# Mutating a minibinder against an ArsC family protein

The target was an ArsC family protein from Peptostreptococcus anaerobius.

Target sequence: MNTLICYKKCTTCKAVEKLMKDQAIDYGIREIDKDNPTKDELKKWKEMSGLDLKRFFNTSGKIYKEMGLSKKLKDIPEDEQFDMLASDGMLVKRPILLLDDSRIFVGPDVKKYLLGELDEDK

Starting binder sequence: SEEERRRLERRIRRILRYFAANLNEFAKENGVTSLKEDIREVYRRIQRGGLEDFERIFESMIRVMRRVLREALRLARQ

Backbone model:
Amino acid sequence: MNTLICYKKCTTCKAVEKLMKDQAIDYGIREIDKDNPTKDELKKWKEMSGLDLKRFFNTSGKIYKEMGLSKKLKDIPEDEQFDMLASDGMLVKRPILLLDDSRIFVGPDVKKYLLGELDEDK
Amino acid sequence: SEEERRRLERRIRRILRYFAANLNEFAKENGVTSLKEDIREVYRRIQRGGLEDFERIFESMIRVMRRVLREALRLARQ
């Protein structure tokens, strides 16, 4: 089962859904603001993805900016960063695509993956 | 090795997906709607196939691409 985690008013999320439908990919929707990621999930997803934890923050979002995280995040312990992300789904970067619980793509990487433009081997 | 095979499989699947995506966008931009399901089937084969299938999948995608091109040219002449 594939899961697309997104926010209903996000234009990027809408574009991703269109691509997935065009490509006949079956998926379920998980609303990031109503069924937000848990701390355990975020830890698992960071490990699965190999991404820096900052990539999981919605750095363009209002909450991120209001908290001044662009300058502070590097000084916050990682465990506390997970607590922050788990406390407010609107702080979490979207979209997130989970393929069969074995592969994960975050933010702009989702569209890049669907378009065959993502180098998954880094 | 098995690791090398999995890496090659991912790289080939990425390339095939890239071509399929560009084919799909070309069809949409040129009003070719009659081959939408054929393009979806290309995506399904790319997703489900492995190293043993990729050459055959690529050949089938080329056939769909030719049909899309012919239809686009037919529409442009109207």

All structures and changes in binding described here were predicted by computer, not measured in the lab.

## 1. Tyr43Met and Ala76Arg

The Tyr43Met/Ala76Arg mutant's predicted engagement with the target faded sharply. In the starting design, Tyr43 on the binder's second helix rested against target Gln23, while Ala76 on the third helix made no lasting contact. The mutant could not be placed reliably on the target. Losing the aromatic ring was a plausible cause, though the mutations were not separated. The starting design remained the current lead.

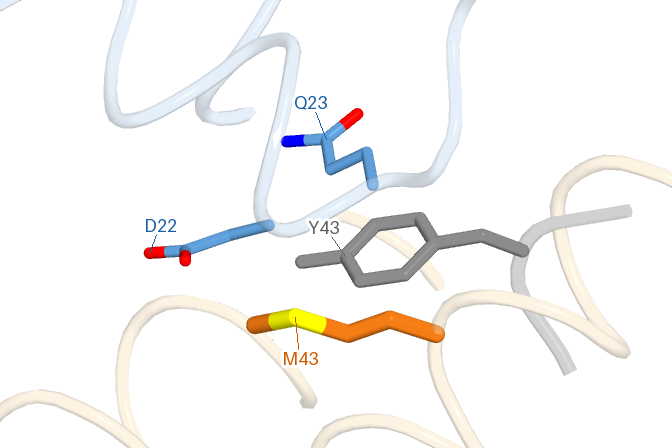
Tyr43Met beside target Asp22 and Gln23, with the old side chain in gray, the new one in orange and target residues in blue. In every panel, a dashed line is a polar contact in that particular model; some don't hold up in repeat predictions, and the text doesn't count them.

## 2. Asn22Arg and Asn24Phe

Given Asn22Arg and Asn24Phe, the mutant was expected to bind far better than the current lead. Both asparagines, on the first helix, had contributed little contact. Arg22 formed a salt bridge with target Glu117 and a hydrogen bond to the backbone of target Leu115. Phe24 packed against target Asp22, which Asn24 had only grazed.

The longer side chains apparently filled underused positions, outweighing a lost salt bridge between binder Lys28 and target Asp22. Both mutations were carried forward.

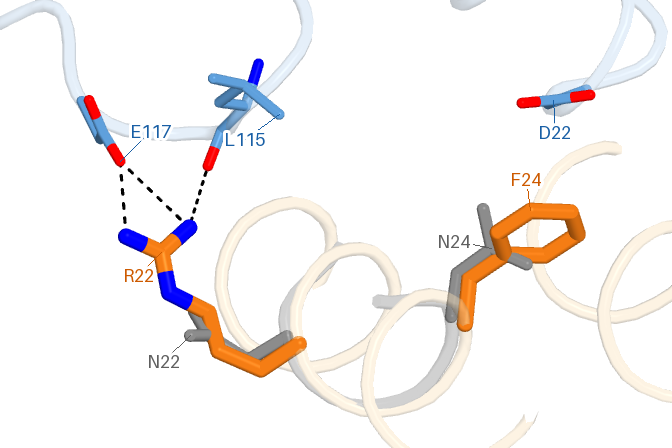
Asn22Arg and Asn24Phe with target Asp22, Leu115 and Glu117.

## 3. Arg10His and Arg17Asn

With Arg10His and Arg17Asn on the binder's first helix, predicted binding fell far below the current lead's. Arg10 had paired with target Asp121, whereas His10 merely lay against Glu120. Arg17 had hydrogen-bonded to target Gln23 and packed along Tyr113, Leu114 and Gly116, but Asn17 reached only the Tyr113 backbone.

New contacts from binder Arg13 and Gln47 to target Tyr113 seemingly could not replace the arginines' reach and charge. Neither mutation was kept.

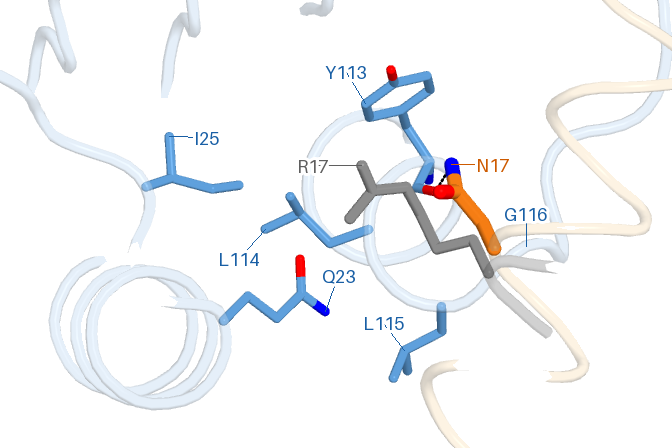
Arg17Asn with target Gln23, Tyr113, Leu114 and Gly116.

## 4. Arg7Asn and Arg14Met

Arg7Asn with Arg14Met was expected to weaken binding severely. Both arginines faced the target's acidic C-terminal loop, Arg7 touching Asp121 and Arg14 lying against Gly116 and Asp119. No dependable arrangement emerged for the mutant. Asparagine is short and methionine is a poor hydrogen-bonding partner, so both may have suited this polar stretch badly. The current lead stood.

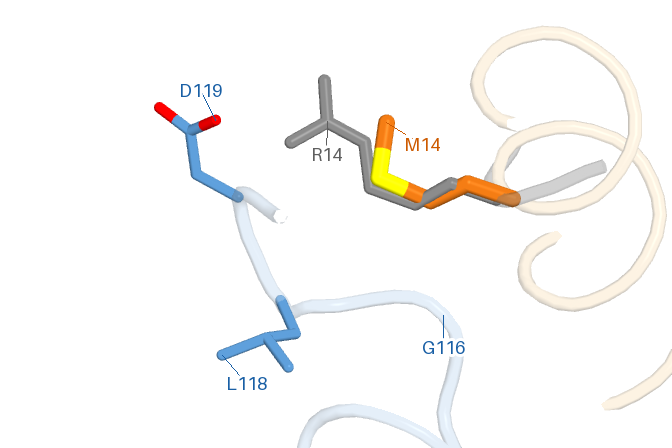
Arg14Met with target Gly116, Leu118 and Asp119.

## 5. Arg7Asn and Gln47Leu

The mutant combining Arg7Asn and Gln47Leu came out behind the current lead in predicted binding. Asn7 lost touch with target Asp121, and binder Arg10's salt bridge to that residue also disappeared. On the second helix, Gln47 had only brushed target Tyr113, and Leu47 found no steady partner. The looser hold on Asp121 seemed the likelier cause, and the pair was dropped.

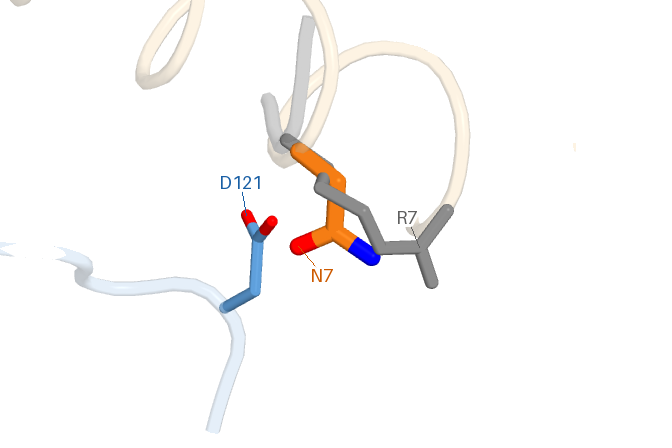
Arg7Asn with target Asp121.

## 6. Arg7Lys and Arg14Gln

The Arg7Lys/Arg14Gln mutant's engagement with the target was predicted to remain steady. Lys7 stayed against target Asp121, while Gln14 packed on target Gly116 and Leu118 and hydrogen-bonded to their backbones. Binder Arg11 lost its salt bridge to Asp121.

Compared with mutant 4, this suggested that a long cation at position 7 and a hydrogen-bond donor at 14 were adequate substitutes. With no predicted gain, the current lead was retained.

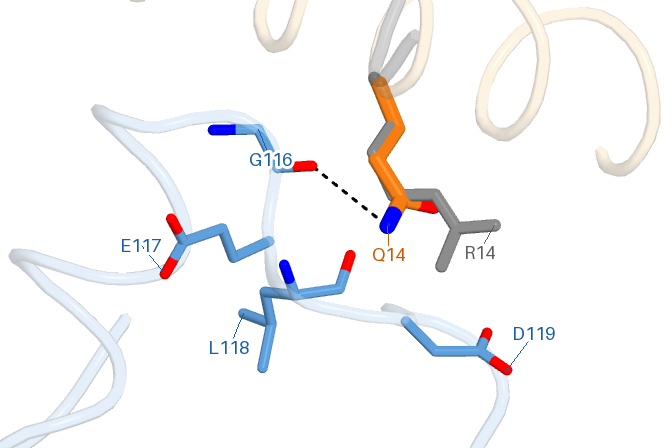
Arg14Gln with target Gly116, Glu117, Leu118 and Asp119.

## 7. Arg17Lys and Arg40Met

Given Arg17Lys and Arg40Met, the mutant was expected to fall far short of the current lead. Arg17 had spanned target Gln23 and the stretch around Tyr113. Arg40, on the second helix, had hydrogen-bonded to the backbone of target Lys21 and packed on Ala24. The mutant's position on the target was uncertain.

Lysine keeps the charge but lacks arginine's flat guanidinium group, and methionine has neither. Either loss could have been responsible, and both mutations were discarded.

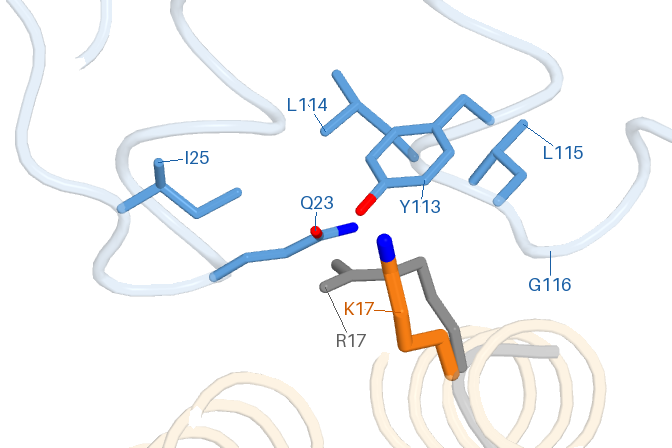
Arg17Lys, with the mutant laid onto the earlier design's pose, near target Gln23, Tyr113, Leu114 and Gly116.

## 8. Arg22Glu

With Arg22Glu on the binder, predicted binding dropped steeply. Glu22 kept neither the salt bridge to target Glu117 nor the hydrogen bond to the Leu115 backbone. A carboxylate cannot donate to a backbone carbonyl and would be expected to repel Glu117. Because this mutation stood alone, it gave direct support for keeping Arg22.

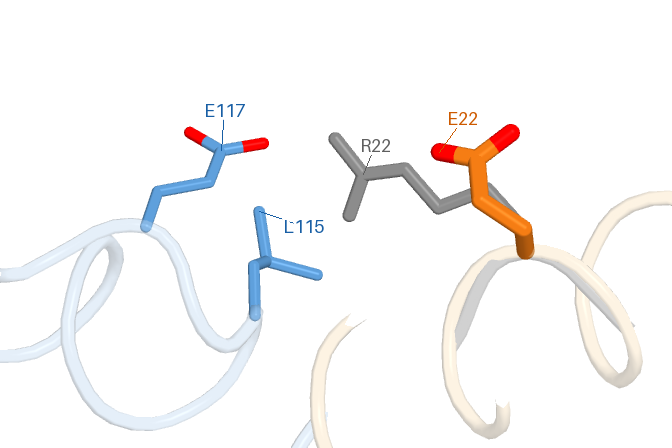
Arg22Glu with target Leu115 and Glu117.

## 9. Arg11Glu and Arg40Asp

Arg11Glu with Arg40Asp was expected to weaken binding greatly. On the first helix, Arg11 had formed a salt bridge with target Asp121, while Arg40 had held the backbone of target Lys21 and lain against Ala24. The mutant gave no trustworthy complex. Both mutations brought negative charge toward acidic parts of the target, and aspartate also lacked Arg40's reach, but this mutant could not apportion the blame. Neither was adopted.

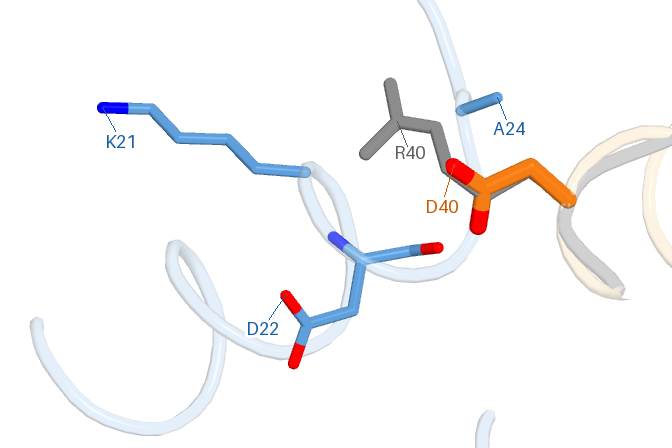
Arg40Asp, with the mutant laid onto the earlier design's pose, near target Lys21, Asp22 and Ala24.

## 10. Tyr18Phe and Tyr43Leu

The mutant carrying Tyr18Phe and Tyr43Leu was predicted to trail the current lead. On the first helix, Phe18 packed against target Gly116 and Glu117 just as tyrosine had. Leu43 still touched target Gln23, but binder Arg40 lost its backbone hydrogen bond. Binder Glu25 moved close to the like-charged target Asp22, although Lys28 regained its salt bridge there. Leucine may have supported this region less well than a flat ring. The pair was set aside.

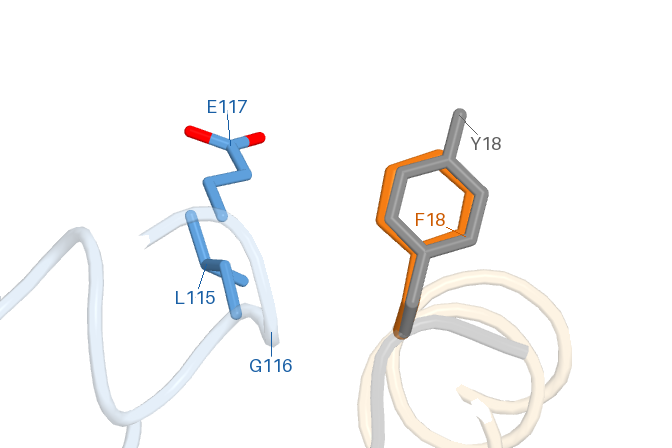
Tyr18Phe with target Leu115, Gly116 and Glu117.

## 11. Tyr43Ala

The Tyr43Ala mutant's modelled engagement with the target faded substantially. Ala43 still touched target Gln23, but binder Arg40 no longer packed on target Ala24. Extra contacts from binder Arg7 and Arg17 did not make up the difference. This single mutation suggested that touching Gln23 was not enough, and that the ring's broad surface mattered. Tyr43 stayed.

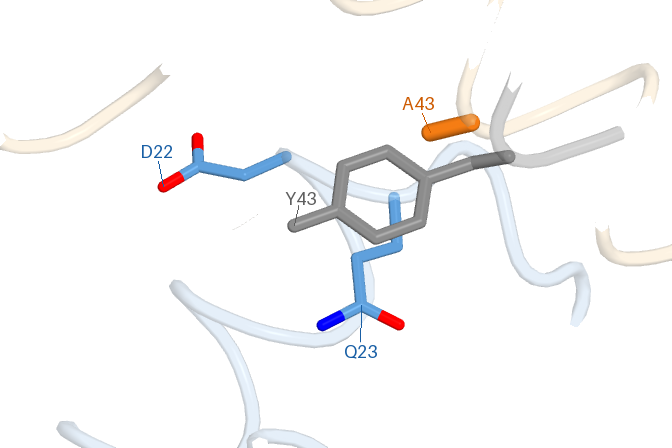
Tyr43Ala with target Asp22 and Gln23.

## 12. Gln47Arg

Given Gln47Arg, the mutant was expected to surpass the current lead. Where glutamine had skimmed target Tyr113, arginine hydrogen-bonded to the backbones of target Gln23 and Ala24 and packed against Ile25. These residues lie where a helix gives way to a loop, a place that often leaves carbonyls free for a long, positively charged donor.

Binder Arg17 also traded its hydrogen bond to target Gln23 for one to the Tyr113 backbone and a salt bridge with Glu120. This mutant became the current lead.

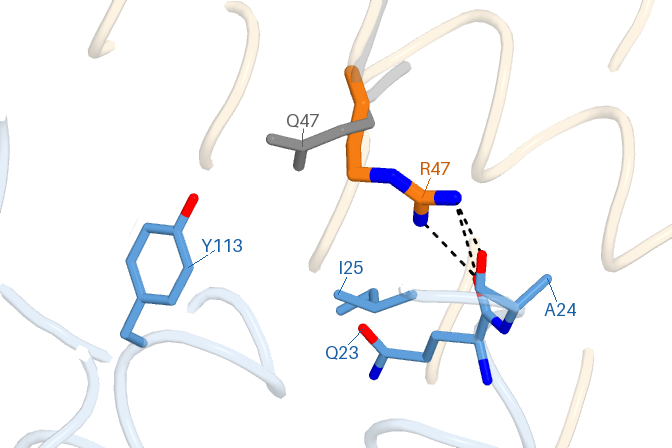
Gln47Arg with target Gln23, Ala24, Ile25 and Tyr113.

## 13. Phe24Tyr and Tyr43Phe

With Phe24Tyr and Tyr43Phe on the binder, predicted binding went down. Tyr24 kept its packing on target Asp22 and added a hydrogen bond to it, while Phe43 still rested on target Gln23. However, binder Arg40 lost its hydrogen bond to the Asp22 backbone, and Arg7 left target Asp121. The new hydrogen bond may have come at the expense of the surrounding fit. The pair was not carried forward.

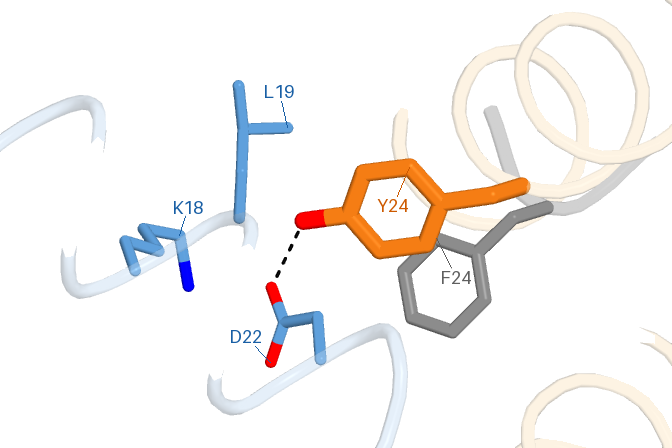
Phe24Tyr with target Lys18, Leu19 and Asp22.

## 14. Arg7Lys and Arg11Glu

Arg7Lys with Arg11Glu was expected to leave binding about as it was. Lys7 preserved the contact with target Asp121, while Glu11 gave up the salt bridge to it. That bridge appeared dispensable, perhaps because binder Arg10 also served Asp121. In hindsight, this made Arg40Asp the stronger suspect in mutant 9. The current lead was unchanged.

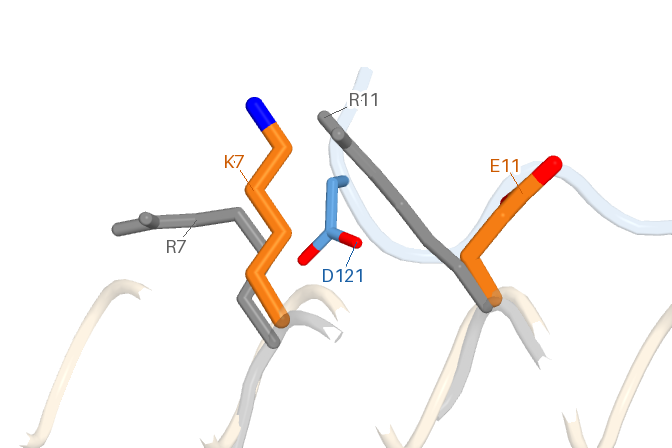
Arg7Lys and Arg11Glu with target Asp121.

## 15. Arg11Asn and Arg47Tyr

The mutant with Arg11Asn and Arg47Tyr came out far behind the current lead in predicted binding. Asn11 scarcely reached target Asp121. Tyr47 hydrogen-bonded to target Asp100, abandoning arginine's contacts with Gln23, Ala24 and Ile25. Since position 11 had tolerated even glutamate in mutant 14, losing Arg47's backbone hydrogen bonds was the more probable cause. Both arginines were retained.

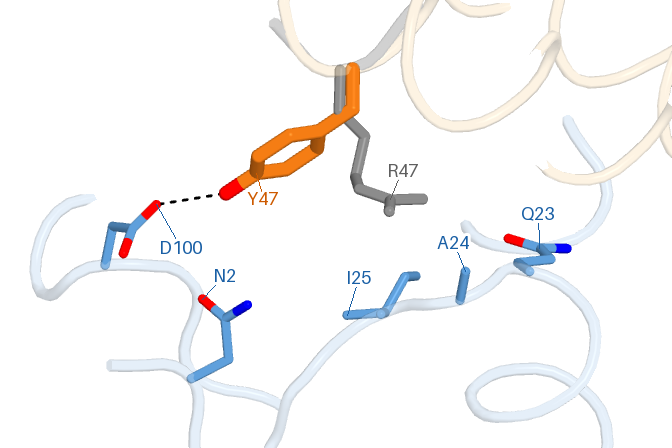
Arg47Tyr with target Gln23, Ala24, Ile25 and Asp100.

## 16. Tyr18Phe and Tyr43Phe

The Tyr18Phe/Tyr43Phe mutant's engagement with the target was predicted to strengthen. Both rings kept their partners, Phe18 on target Gly116 and Glu117 and Phe43 on target Gln23, so neither hydroxyl seemed necessary. Binder Arg14 gained packing on target Asp119, and Arg17 gained a hydrogen bond to Tyr113 while approaching the like-charged target Arg103.

These shifts did not clearly explain the gain. Each mutation had also appeared in a less favorable pair, in mutants 10 and 13, so neither could be credited alone. Together they entered the current lead.

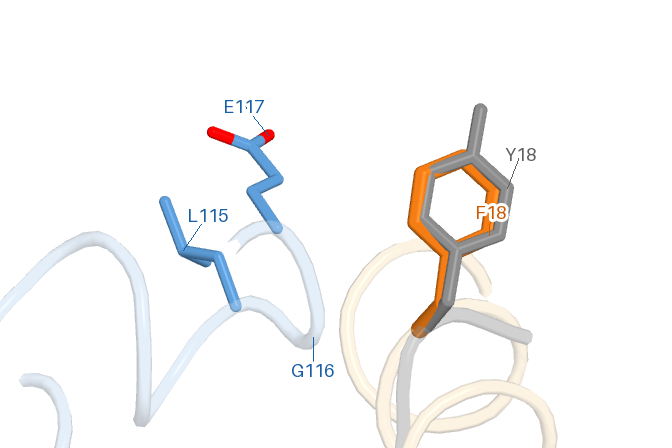
Tyr18Phe with target Leu115, Gly116 and Glu117.

## 17. Glu25Gln

Given Glu25Gln, the mutant was expected to match the current lead. Neither side chain at this first-helix position made steady contact with the target, which probably explained why removing the charge mattered little. Binder Arg17 moved away from target Arg103 without a predicted benefit, and Glu25 was kept.

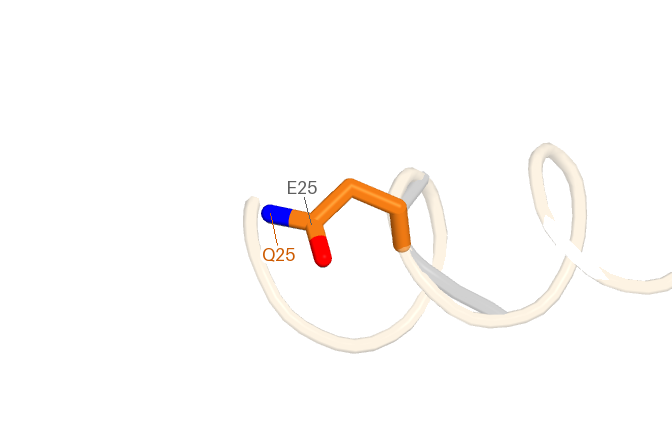
Glu25Gln, with no target residue close enough to be drawn.

## 18. Phe43Arg

With Phe43Arg on the binder, predicted binding fell heavily. Phe43 had packed against target Gln23, and the mutant could not be positioned with confidence. Although arginine suited nearby positions 40 and 47, this site seemed to need a ring rather than length or charge. Phe43 was retained.

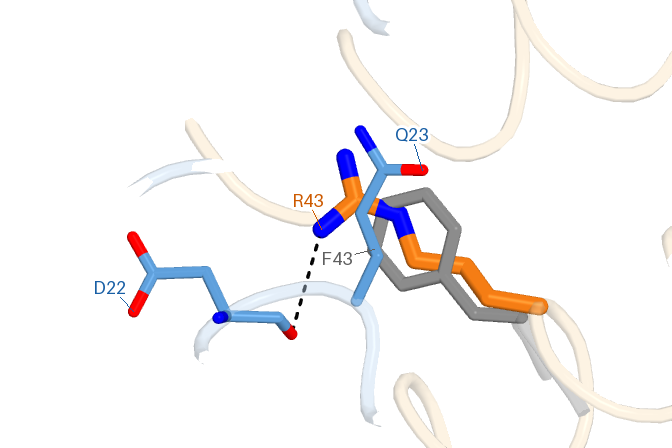
Phe43Arg with target Asp22 and Gln23.

## The final design and what the target wants

The best design was mutant 16, carrying Tyr18Phe, Asn22Arg, Asn24Phe, Tyr43Phe and Gln47Arg. It was predicted to bind far better than the starting design, with a confidently modelled interface.

Final binder sequence: SEEERRRLERRIRRILRFFAARLFEFAKENGVTSLKEDIREVFRRIRRGGLEDFERIFESMIRVMRRVLREALRLARQ

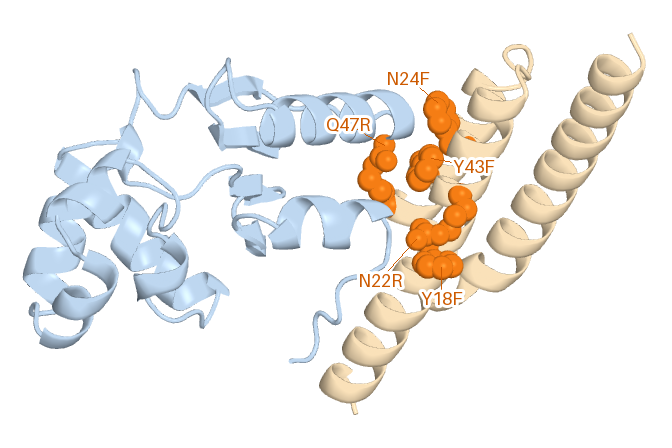
The whole final complex, with the target in pale blue, the binder in pale orange and side chains that differ from the start as orange spheres.

The predictions favored long, positively charged donors facing the target's acidic side chains and exposed backbone. The clearest cases were binder Arg22, at target Leu115 and Glu117, and binder Arg47, at target Gln23 to Ile25. Binder Arg17, by target Tyr113 and Glu120, and Arg40, by target Asp22 and Ala24, also looked worth preserving, though they were changed only in double mutants.

The predictions also favored aromatic packing, with binder Phe43 on target Gln23, Phe24 on target Asp22 and Phe18 on target Gly116 and Glu117. The binder's contacts with the target's tail were more forgiving, tolerating lysine at position 7 alongside either glutamate at 11 or glutamine at 14.

The changes to avoid, by these predictions, were a non-aromatic residue at binder position 43 and an acid at 22. On evidence from paired mutations, so were asparagine at 7, tyrosine at 24, and the loss of arginine at 17, 40 or 47.